A nanobody against the kinase RsbW: a study in molecular recognition

The target is the serine/threonine-protein kinase RsbW from Rikenellaceae, and the binder is a nanobody. Residues are numbered sequentially along each chain as shown, not by an antibody numbering scheme.

Target sequence: MKIYKFESDPIILNDIEEIVVHFIKENDIPKALRYKIIVSSLEAITNSIYHGNCCNVQKKVQFGLERRSDRVVVIVEDEGDGFDYAKLPDPTTPDNIENPDGRGVFLMMKLSDYIEFNKKGNRVQLYFNI

Starting nanobody, the first current lead: QVQLVESGGGSVQAGGSLRLSCAASGTTVSDLSVGWFRQAPGKEREGVAALYSGFNFTYYADSVKGRFTVSLDNAKNTVYLQMNSLKPEDTALYYCAATEKPRLGPASESLFDYWGQGTQVTVSA

The predicted pose of the binder on its target:
Amino acid sequence: MKIYKFESDPIILNDIEEIVVHFIKENDIPKALRYKIIVSSLEAITNSIYHGNCCNVQKKVQFGLERRSDRVVVIVEDEGDGFDYAKLPDPTTPDNIENPDGRGVFLMMKLSDYIEFNKKGNRVQLYFNI
Amino acid sequence: QVQLVESGGGSVQAGGSLRLSCAASGTTVSDLSVGWFRQAPGKEREGVAALYSGFNFTYYADSVKGRFTVSLDNAKNTVYLQMNSLKPEDTALYYCAATEKPRLGPASESLFDYWGQGTQVTVSA
Repeated sequence: MKIYKFESDPIILNDIEEIVVHFIKENDIPKALRYKIIVSSLEAITNSIYHGNCCNVQKKVQFGLERRSDRVVVIVEDEGDGFDYAKLPDPTTPDNIENPDGRGVFLMMKLSDYIEFNKKGNRVQLYFNI
Repeated sequence: QVQLVESGGGSVQAGGSLRLSCAASGTTVSDLSVGWFRQAPGKEREGVAALYSGFNFTYYADSVKGRFTVSLDNAKNTVYLQMNSLKPEDTALYYCAATEKPRLGPASESLFDYWGQGTQVTVSA
């Protein structure tokens, strides 16, 4: 797994597309997954910067990318206290689609085959079947 | 080890109703996320509904939304799929599937770790 560490500064979001495009090329990932991986990664990293680390530049965001035999795995982890994913807005209701926080979870869920949180709630894993 | 047993399949005329059961053993059903899948002859298996208990959230495929309902019975350690307004196109072998992991998604097969053997539902015109 290739891991990137960033300060929690929104400017790093400008680098994510290039990182993903390079990963896709190096690992022969189907181009059909490009949009799905870029958009869901941006939403996860945005949540970690703003909600997890609260834009504290001393707190890092880890962004991991890996091709497995039958899937791509993306990991985003922050240094926050974690959130209670049982209290996440329902990502499929119209109200949550219009809510910026709910929109990110909705996009991650819809664009991935599934997402998985750790118990603390400060790490999300995104899974994309190849 | 988690084990799942489906029941409640059978034959019904179009417009009828059936309730499928997924009895869990080896764990408490409230600790599981449970999905319902179906496979018609000659087609790929598709997810139709899922209850993500760790998220307090239920997913339905568009083809069944408004007609199918997933519910949980803690006392019987069982998840139900209530199927109303059944159509011939709902004819399939129905499976329940489960995971103990805190996963969320559109009921992809890869989300689930444990699978039942299936129960047949046949809807005649």

The structures described here are computed models, and every change in binding is likewise a prediction, not a measurement.

F57Y/P102L — predicted effect: favorable for binding. Residue 57 lies in the binder's CDR2 and residue 102 in its CDR3. F57 packs against the target's D90, P91, T92 and M109; Y57 turns instead to L88, F106 and M109. P102 touches Y85 of the target, while L102 reaches both Y85 and F117 and keeps the backbone-to-backbone hydrogen bond with F117. The binder's F55 also gains contact with L88, though S108 loses D113. The added hydrophobic contact from leucine may help, but the two mutations were made together and cannot be credited separately. This variant becomes the current lead.

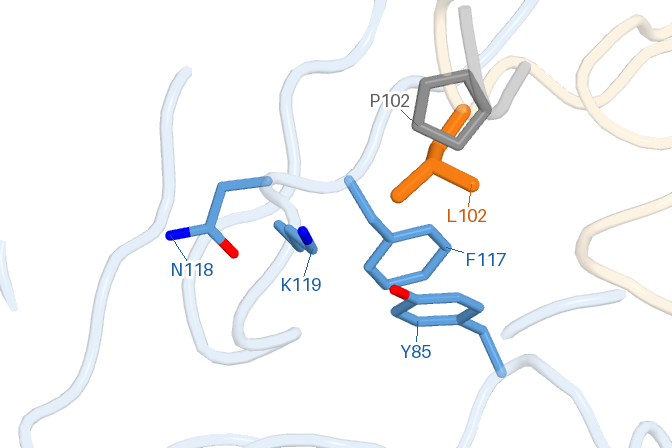
P102L in close-up, with the old side chain in gray, the new one in orange and target residues Y85, F117, N118 and K119 in blue. In every panel, a dashed line is a polar contact in that particular model; the text goes by what most predictions agree on, which may be fewer bonds.

The F55Y/Y57V variant binds the target much worse, according to the prediction. Both positions are in CDR2. In the current lead, F55 sits against the target's Y85, L88 and F117, and Y57 against L88, F106 and M109. The model offers no dependable placement for the variant, so its new contacts cannot be read. One mutation adds a polar hydroxyl to a ring in largely hydrophobic surroundings and the other removes a ring altogether; either might be costly. The current lead stands.

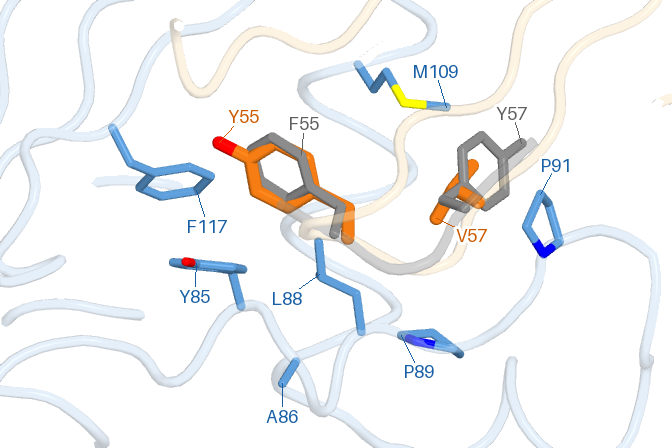
F55Y and Y57V in close-up, with target residues including Y85, L88, M109 and F117.

Following L111W, predicted binding to the target is greatly reduced. L111, near the end of CDR3, packs on the target's Y114. Here the mutation stands alone, so the loss belongs to it. Tryptophan is far larger than leucine, and a plausible reading is that the space beside Y114 does not accommodate it, although the variant's pose is too uncertain to show this directly. The mutation is not carried forward.

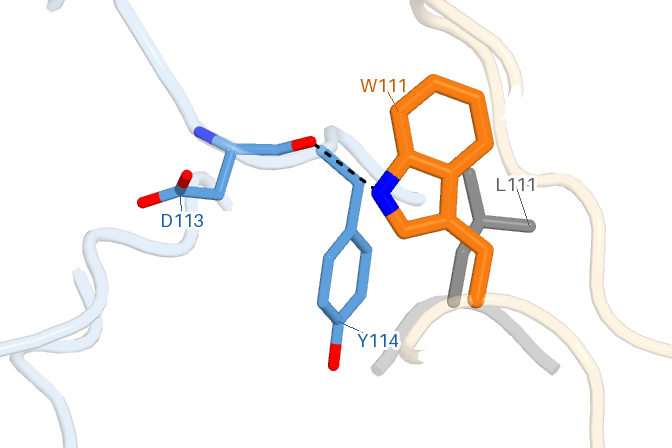
L111W in close-up, with target residues D113 and Y114.

Consider G54A/F55W. Relative to the current lead, the predicted affinity of this binder for the target is lowered. Both residues are in CDR2. G54 only grazes the target's Y85 and A86, whereas A54 makes fuller contact with Y85. W55 retains all three of the partners F55 had, namely Y85, L88 and F117. The one recorded loss is indirect: the binder's Y57 no longer touches F106. The contacts therefore explain little. The greater bulk of tryptophan may be poorly tolerated, but the pair leaves that unresolved, and the lead is unchanged.

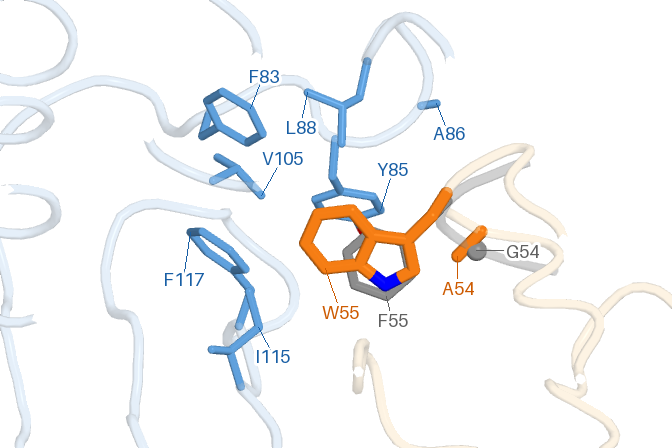
G54A and F55W in close-up, with target residues including Y85, A86, L88 and F117.

L104V — predicted effect: favorable for binding. In the middle of CDR3, L104 packs on the target's L88, M109 and I115 and shares a backbone-to-backbone hydrogen bond with I115. V104 keeps every one of these contacts with a smaller side chain, and the binder's S108 regains its contact with D113. The smaller residue may simply fit better among these hydrophobic neighbors, though the contact list does not prove it. V104 enters the current lead.

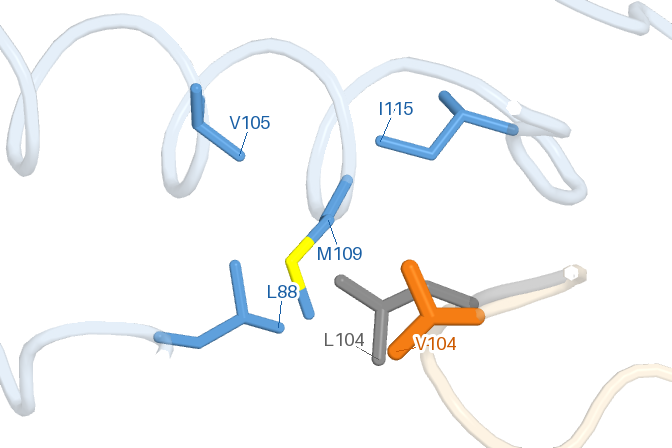
L104V in close-up, with target residues L88, V105, M109 and I115.

The N56W/L102H variant binds the target much worse, as predicted. In CDR2, the side chain of N56 makes a hydrogen bond to the backbone of the target's A86. In CDR3, L102 packs on Y85, F117 and K119 while its backbone bonds to that of F117. No trustworthy pose emerges for the variant, so the fate of these contacts is unknown. Tryptophan is much bulkier than asparagine, and histidine more polar than leucine; either change could be responsible. Neither is kept.

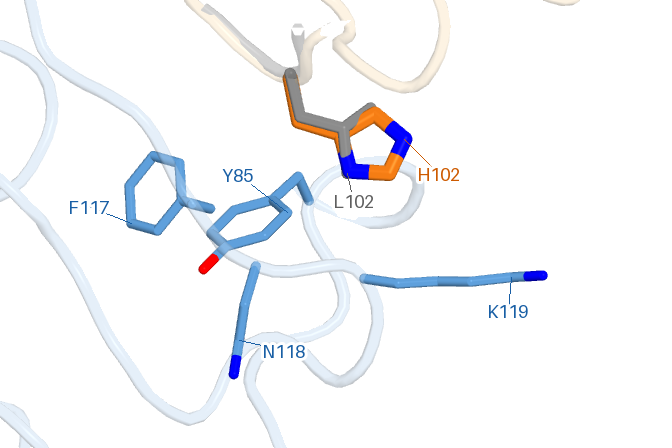
L102H in close-up, with target residues Y85, F117, N118 and K119.

Following S108T, binding to the target is predicted to be essentially unaltered. S108, in CDR3, packs on the target's D113. T108 instead uses its side chain to form a hydrogen bond to the backbone of D113. Serine and threonine both carry a hydroxyl and differ by one methyl group, which fits the small effect. The current lead keeps serine.

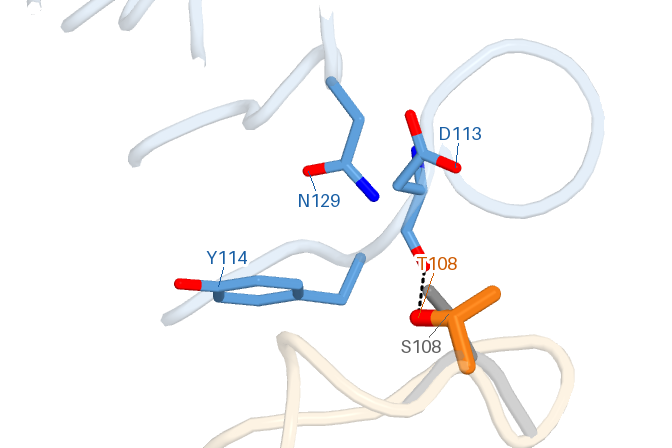
S108T in close-up, with target residues D113, Y114 and N129.

Consider G54N/L102V. Relative to the current lead, the predicted affinity is neither raised nor lowered to any clear degree. N54 packs on the target's Y85, which G54 merely brushes. V102 holds on to Y85, F117 and the backbone hydrogen bond with F117, but gives up K119, as might be expected of a shorter side chain. The gain and the loss may offset each other, or neither may matter much. The lead is retained.

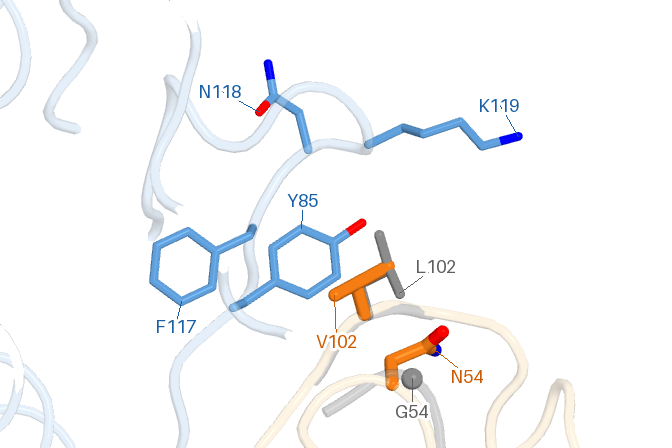
G54N and L102V in close-up, with target residues Y85, F117, N118 and K119.

R103I/P106R/L111W — predicted effect: strongly unfavorable for binding. All three positions are in CDR3. R103 packs on the target's Y114 and E116 and forms a salt bridge with E116, which an uncharged isoleucine cannot do. P106 lies at the margin of M109, S112 and D113, and L111 rests on Y114. The variant has no reliable modelled pose. Since L111W alone was already predicted to be very damaging, it could account for much of this result, leaving the other two mutations unjudged. The lead does not change.

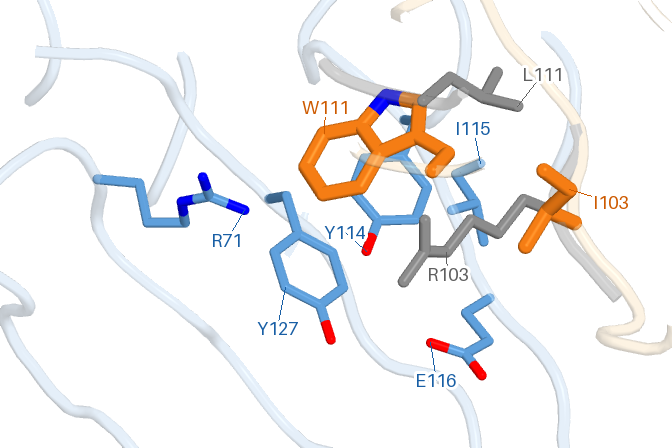
R103I and L111W in close-up, with target residues R71, Y114, I115, E116 and Y127.

The Y57R variant binds the target worse, the prediction suggests. Y57 now packs on the target's L88 and M109. R57 finds new polar partners, with side-chain hydrogen bonds to the backbone of L88 and P89 and contact with L88 and D90, but M109 is lost. Elsewhere in the binder, V104 loses I115 and S108 loses D113. The new hydrogen bonds apparently do not repay the loss of an aromatic side chain and the contacts around it. Tyrosine stays.

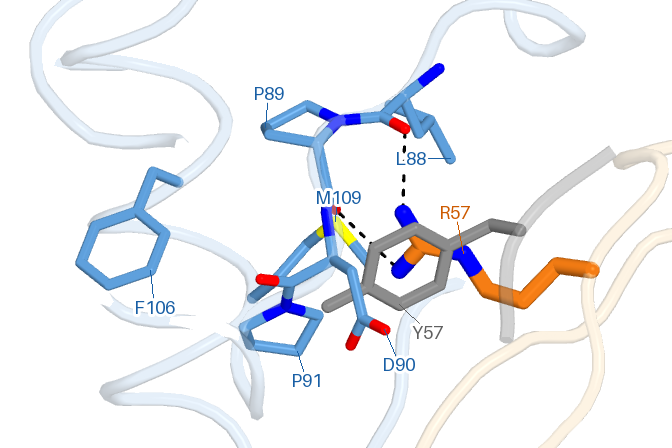
Y57R in close-up, with target residues L88, P89, D90, P91, F106 and M109.

Following F55L/P106G, predicted binding to the target is severely reduced. F55 packs on the target's Y85, L88 and F117; P106 has only marginal contact with M109, S112 and D113. The variant's placement is too uncertain to compare. Leucine is hydrophobic but lacks the aromatic ring, which may matter beside Y85 and F117, while glycine removes the side chain at 106 entirely. The two effects cannot be separated, and the lead remains.

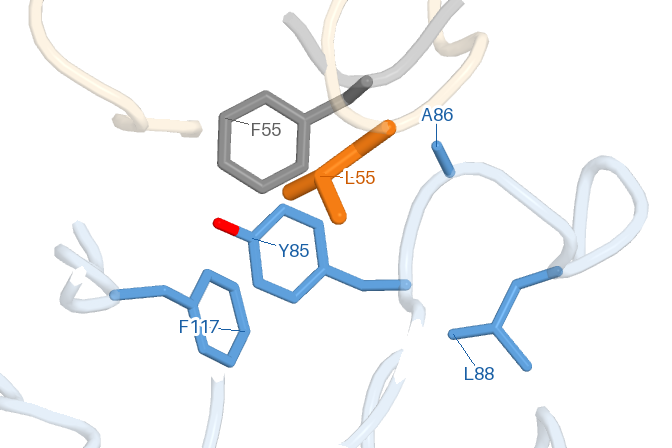
F55L in close-up, with target residues Y85, A86, L88 and F117.

Consider P106K/S110N/L111A, all in CDR3. Relative to the current lead, the predicted affinity of this binder for the target is raised. K106 packs on the target's D113 and adds a backbone-to-backbone hydrogen bond with it. S110 had a hydrogen bond to N129; N110 keeps that partner, adds Y114, packs on R71 and Y114, and makes hydrogen bonds to both through its own backbone. The smaller A111 still touches Y114. S108 shifts from D113 to Y114, and R103 comes near the like-charged R71, a possible small cost. Opposite charges at K106 and D113 plausibly help, but the credit belongs to the trio. All three mutations enter the current lead.

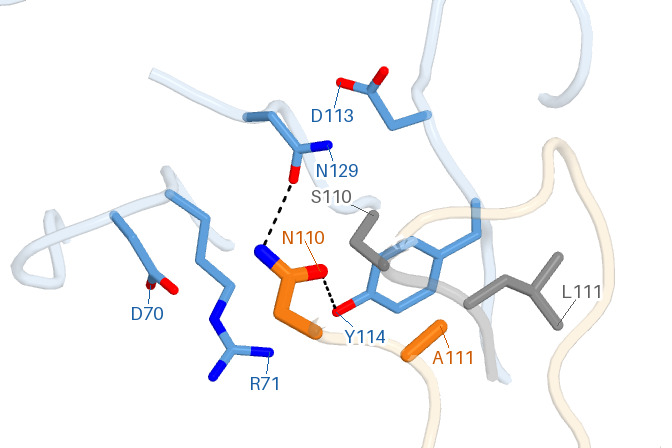
S110N and L111A in close-up, with target residues D70, R71, D113, Y114 and N129.

F55I/R103K/K106I — predicted effect: strongly unfavorable for binding. This time the variant's contacts can be read. I55 keeps the target's Y85 and F117 and gains M109, but loses L88. K103 still packs on Y114 and E116, yet its salt bridge with E116 is gone. I106 moves to M109 and K110, abandoning D113 and the backbone hydrogen bond there. The binder's K101, L102 and S108 lose contacts with E116, Y85 and Y114 respectively. New hydrogen bonds from G54 to A86 and from N56 to L88 evidently do not compensate. The lost charge pairing is a likely contributor, not an isolated cause, and the lead holds.

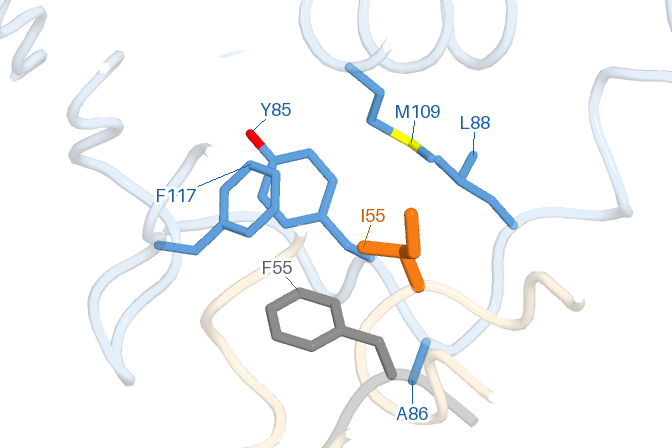
F55I in close-up, with target residues Y85, A86, L88, M109 and F117.

The Y57E/V104G variant binds the target much worse, if the prediction holds. Y57 packs on the target's M109, which E57 scarcely reaches. G104 preserves the backbone hydrogen bond with I115 but loses all packing on L88, M109 and I115, since glycine has no side chain to offer. N110 also loses its backbone hydrogen bond to R71 and its hydrogen bond to Y114. A charged group beside M109 and a gap at 104 both look unfavorable, though their shares are unknown. Neither mutation is adopted.

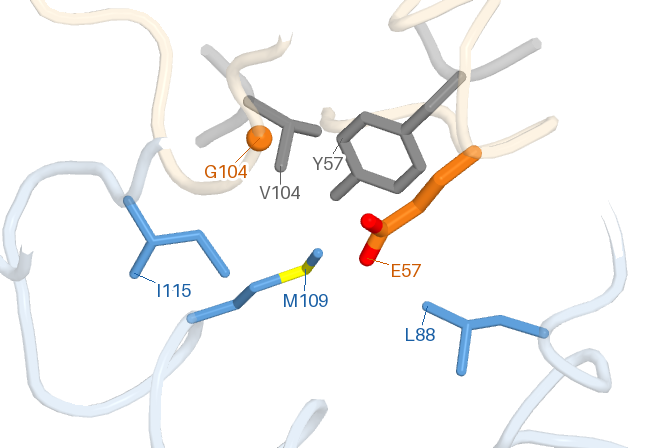
Y57E and V104G in close-up, with target residues L88, M109 and I115.

Following L102I, predicted binding to the target is practically unaltered. I102 makes the same contacts as L102, with Y85, F117 and K119 of the target, and keeps the backbone hydrogen bond with F117. The two side chains are equally hydrophobic in character and similar in size, so the result is unsurprising. Leucine remains in the lead.

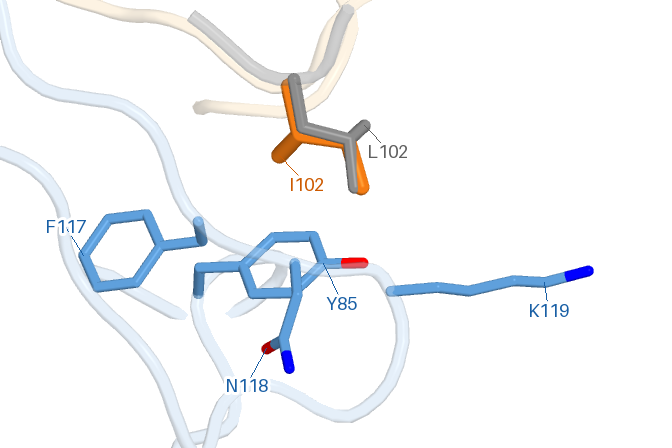
L102I in close-up, with target residues Y85, F117, N118 and K119.

Consider S108T once more, now alongside K106, N110 and A111. Relative to the current lead, the predicted affinity is neither clearly raised nor clearly lowered. S108 here packs on the target's Y114 and has a hydrogen bond to N129. T108 keeps Y114 but loses that bond, and N110 no longer packs on Y114. These losses seem to carry little weight in the prediction. Serine stays.

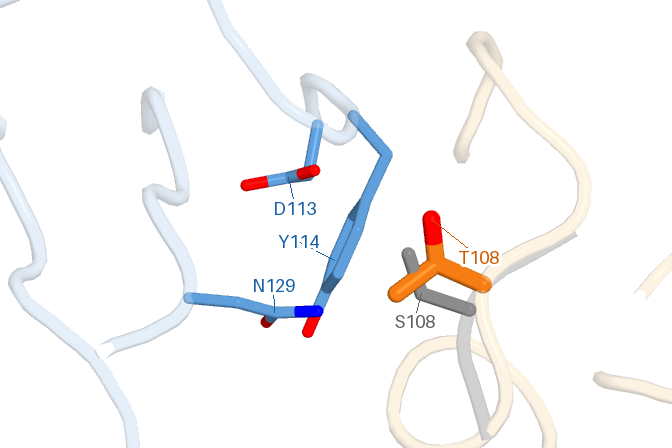
S108T in close-up, in the later lead, with target residues D113, Y114 and N129.

The best design overall is therefore the lead carrying F57Y, P102L, L104V, P106K, S110N and L111A, with a large predicted improvement over the starting nanobody.

Final nanobody: QVQLVESGGGSVQAGGSLRLSCAASGTTVSDLSVGWFRQAPGKEREGVAALYSGFNYTYYADSVKGRFTVSLDNAKNTVYLQMNSLKPEDTALYYCAATEKLRVGKASENAFDYWGQGTQVTVSA

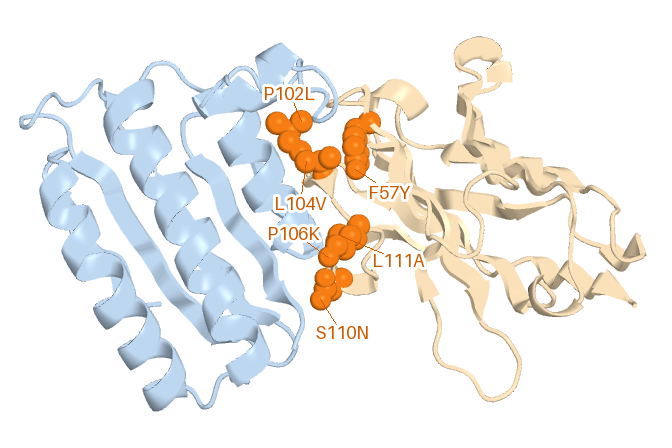
The whole final complex, with the target in pale blue, the binder in pale orange and the side chains that differ from the start as orange spheres.

What does this target want from a binder? The predictions favor a hydrophobic CDR2 tip joined to a CDR3 that combines backbone hydrogen bonds, small hydrophobic side chains and well-placed charge. At 55, phenylalanine against Y85, L88 and F117 is the safest choice: tyrosine, tryptophan, leucine and isoleucine all appear in weaker variants, though always with other mutations. At 57, an aromatic residue near M109 is favored; arginine alone is worse, and valine and glutamate fare badly in company.

In CDR3, position 102 suits an aliphatic side chain against Y85 and F117. Leucine and isoleucine are nearly interchangeable, valine appears tolerable, and histidine is doubtful. Position 104 prefers valine to leucine, while glycine, tested only in a pair, forfeits the packing. R103 should probably be kept for its salt bridge with E116. Lysine at 106, asparagine at 110 and alanine at 111 are favored as a set, facing D113, R71, Y114 and N129; their separate merits remain open. Position 108 accepts serine or threonine.

The clearest thing to avoid is tryptophan at 111, which is strongly unfavorable on its own. More broadly, the predictions advise against trading the hydrophobic contacts at 57 for charge, even when new hydrogen bonds come with it.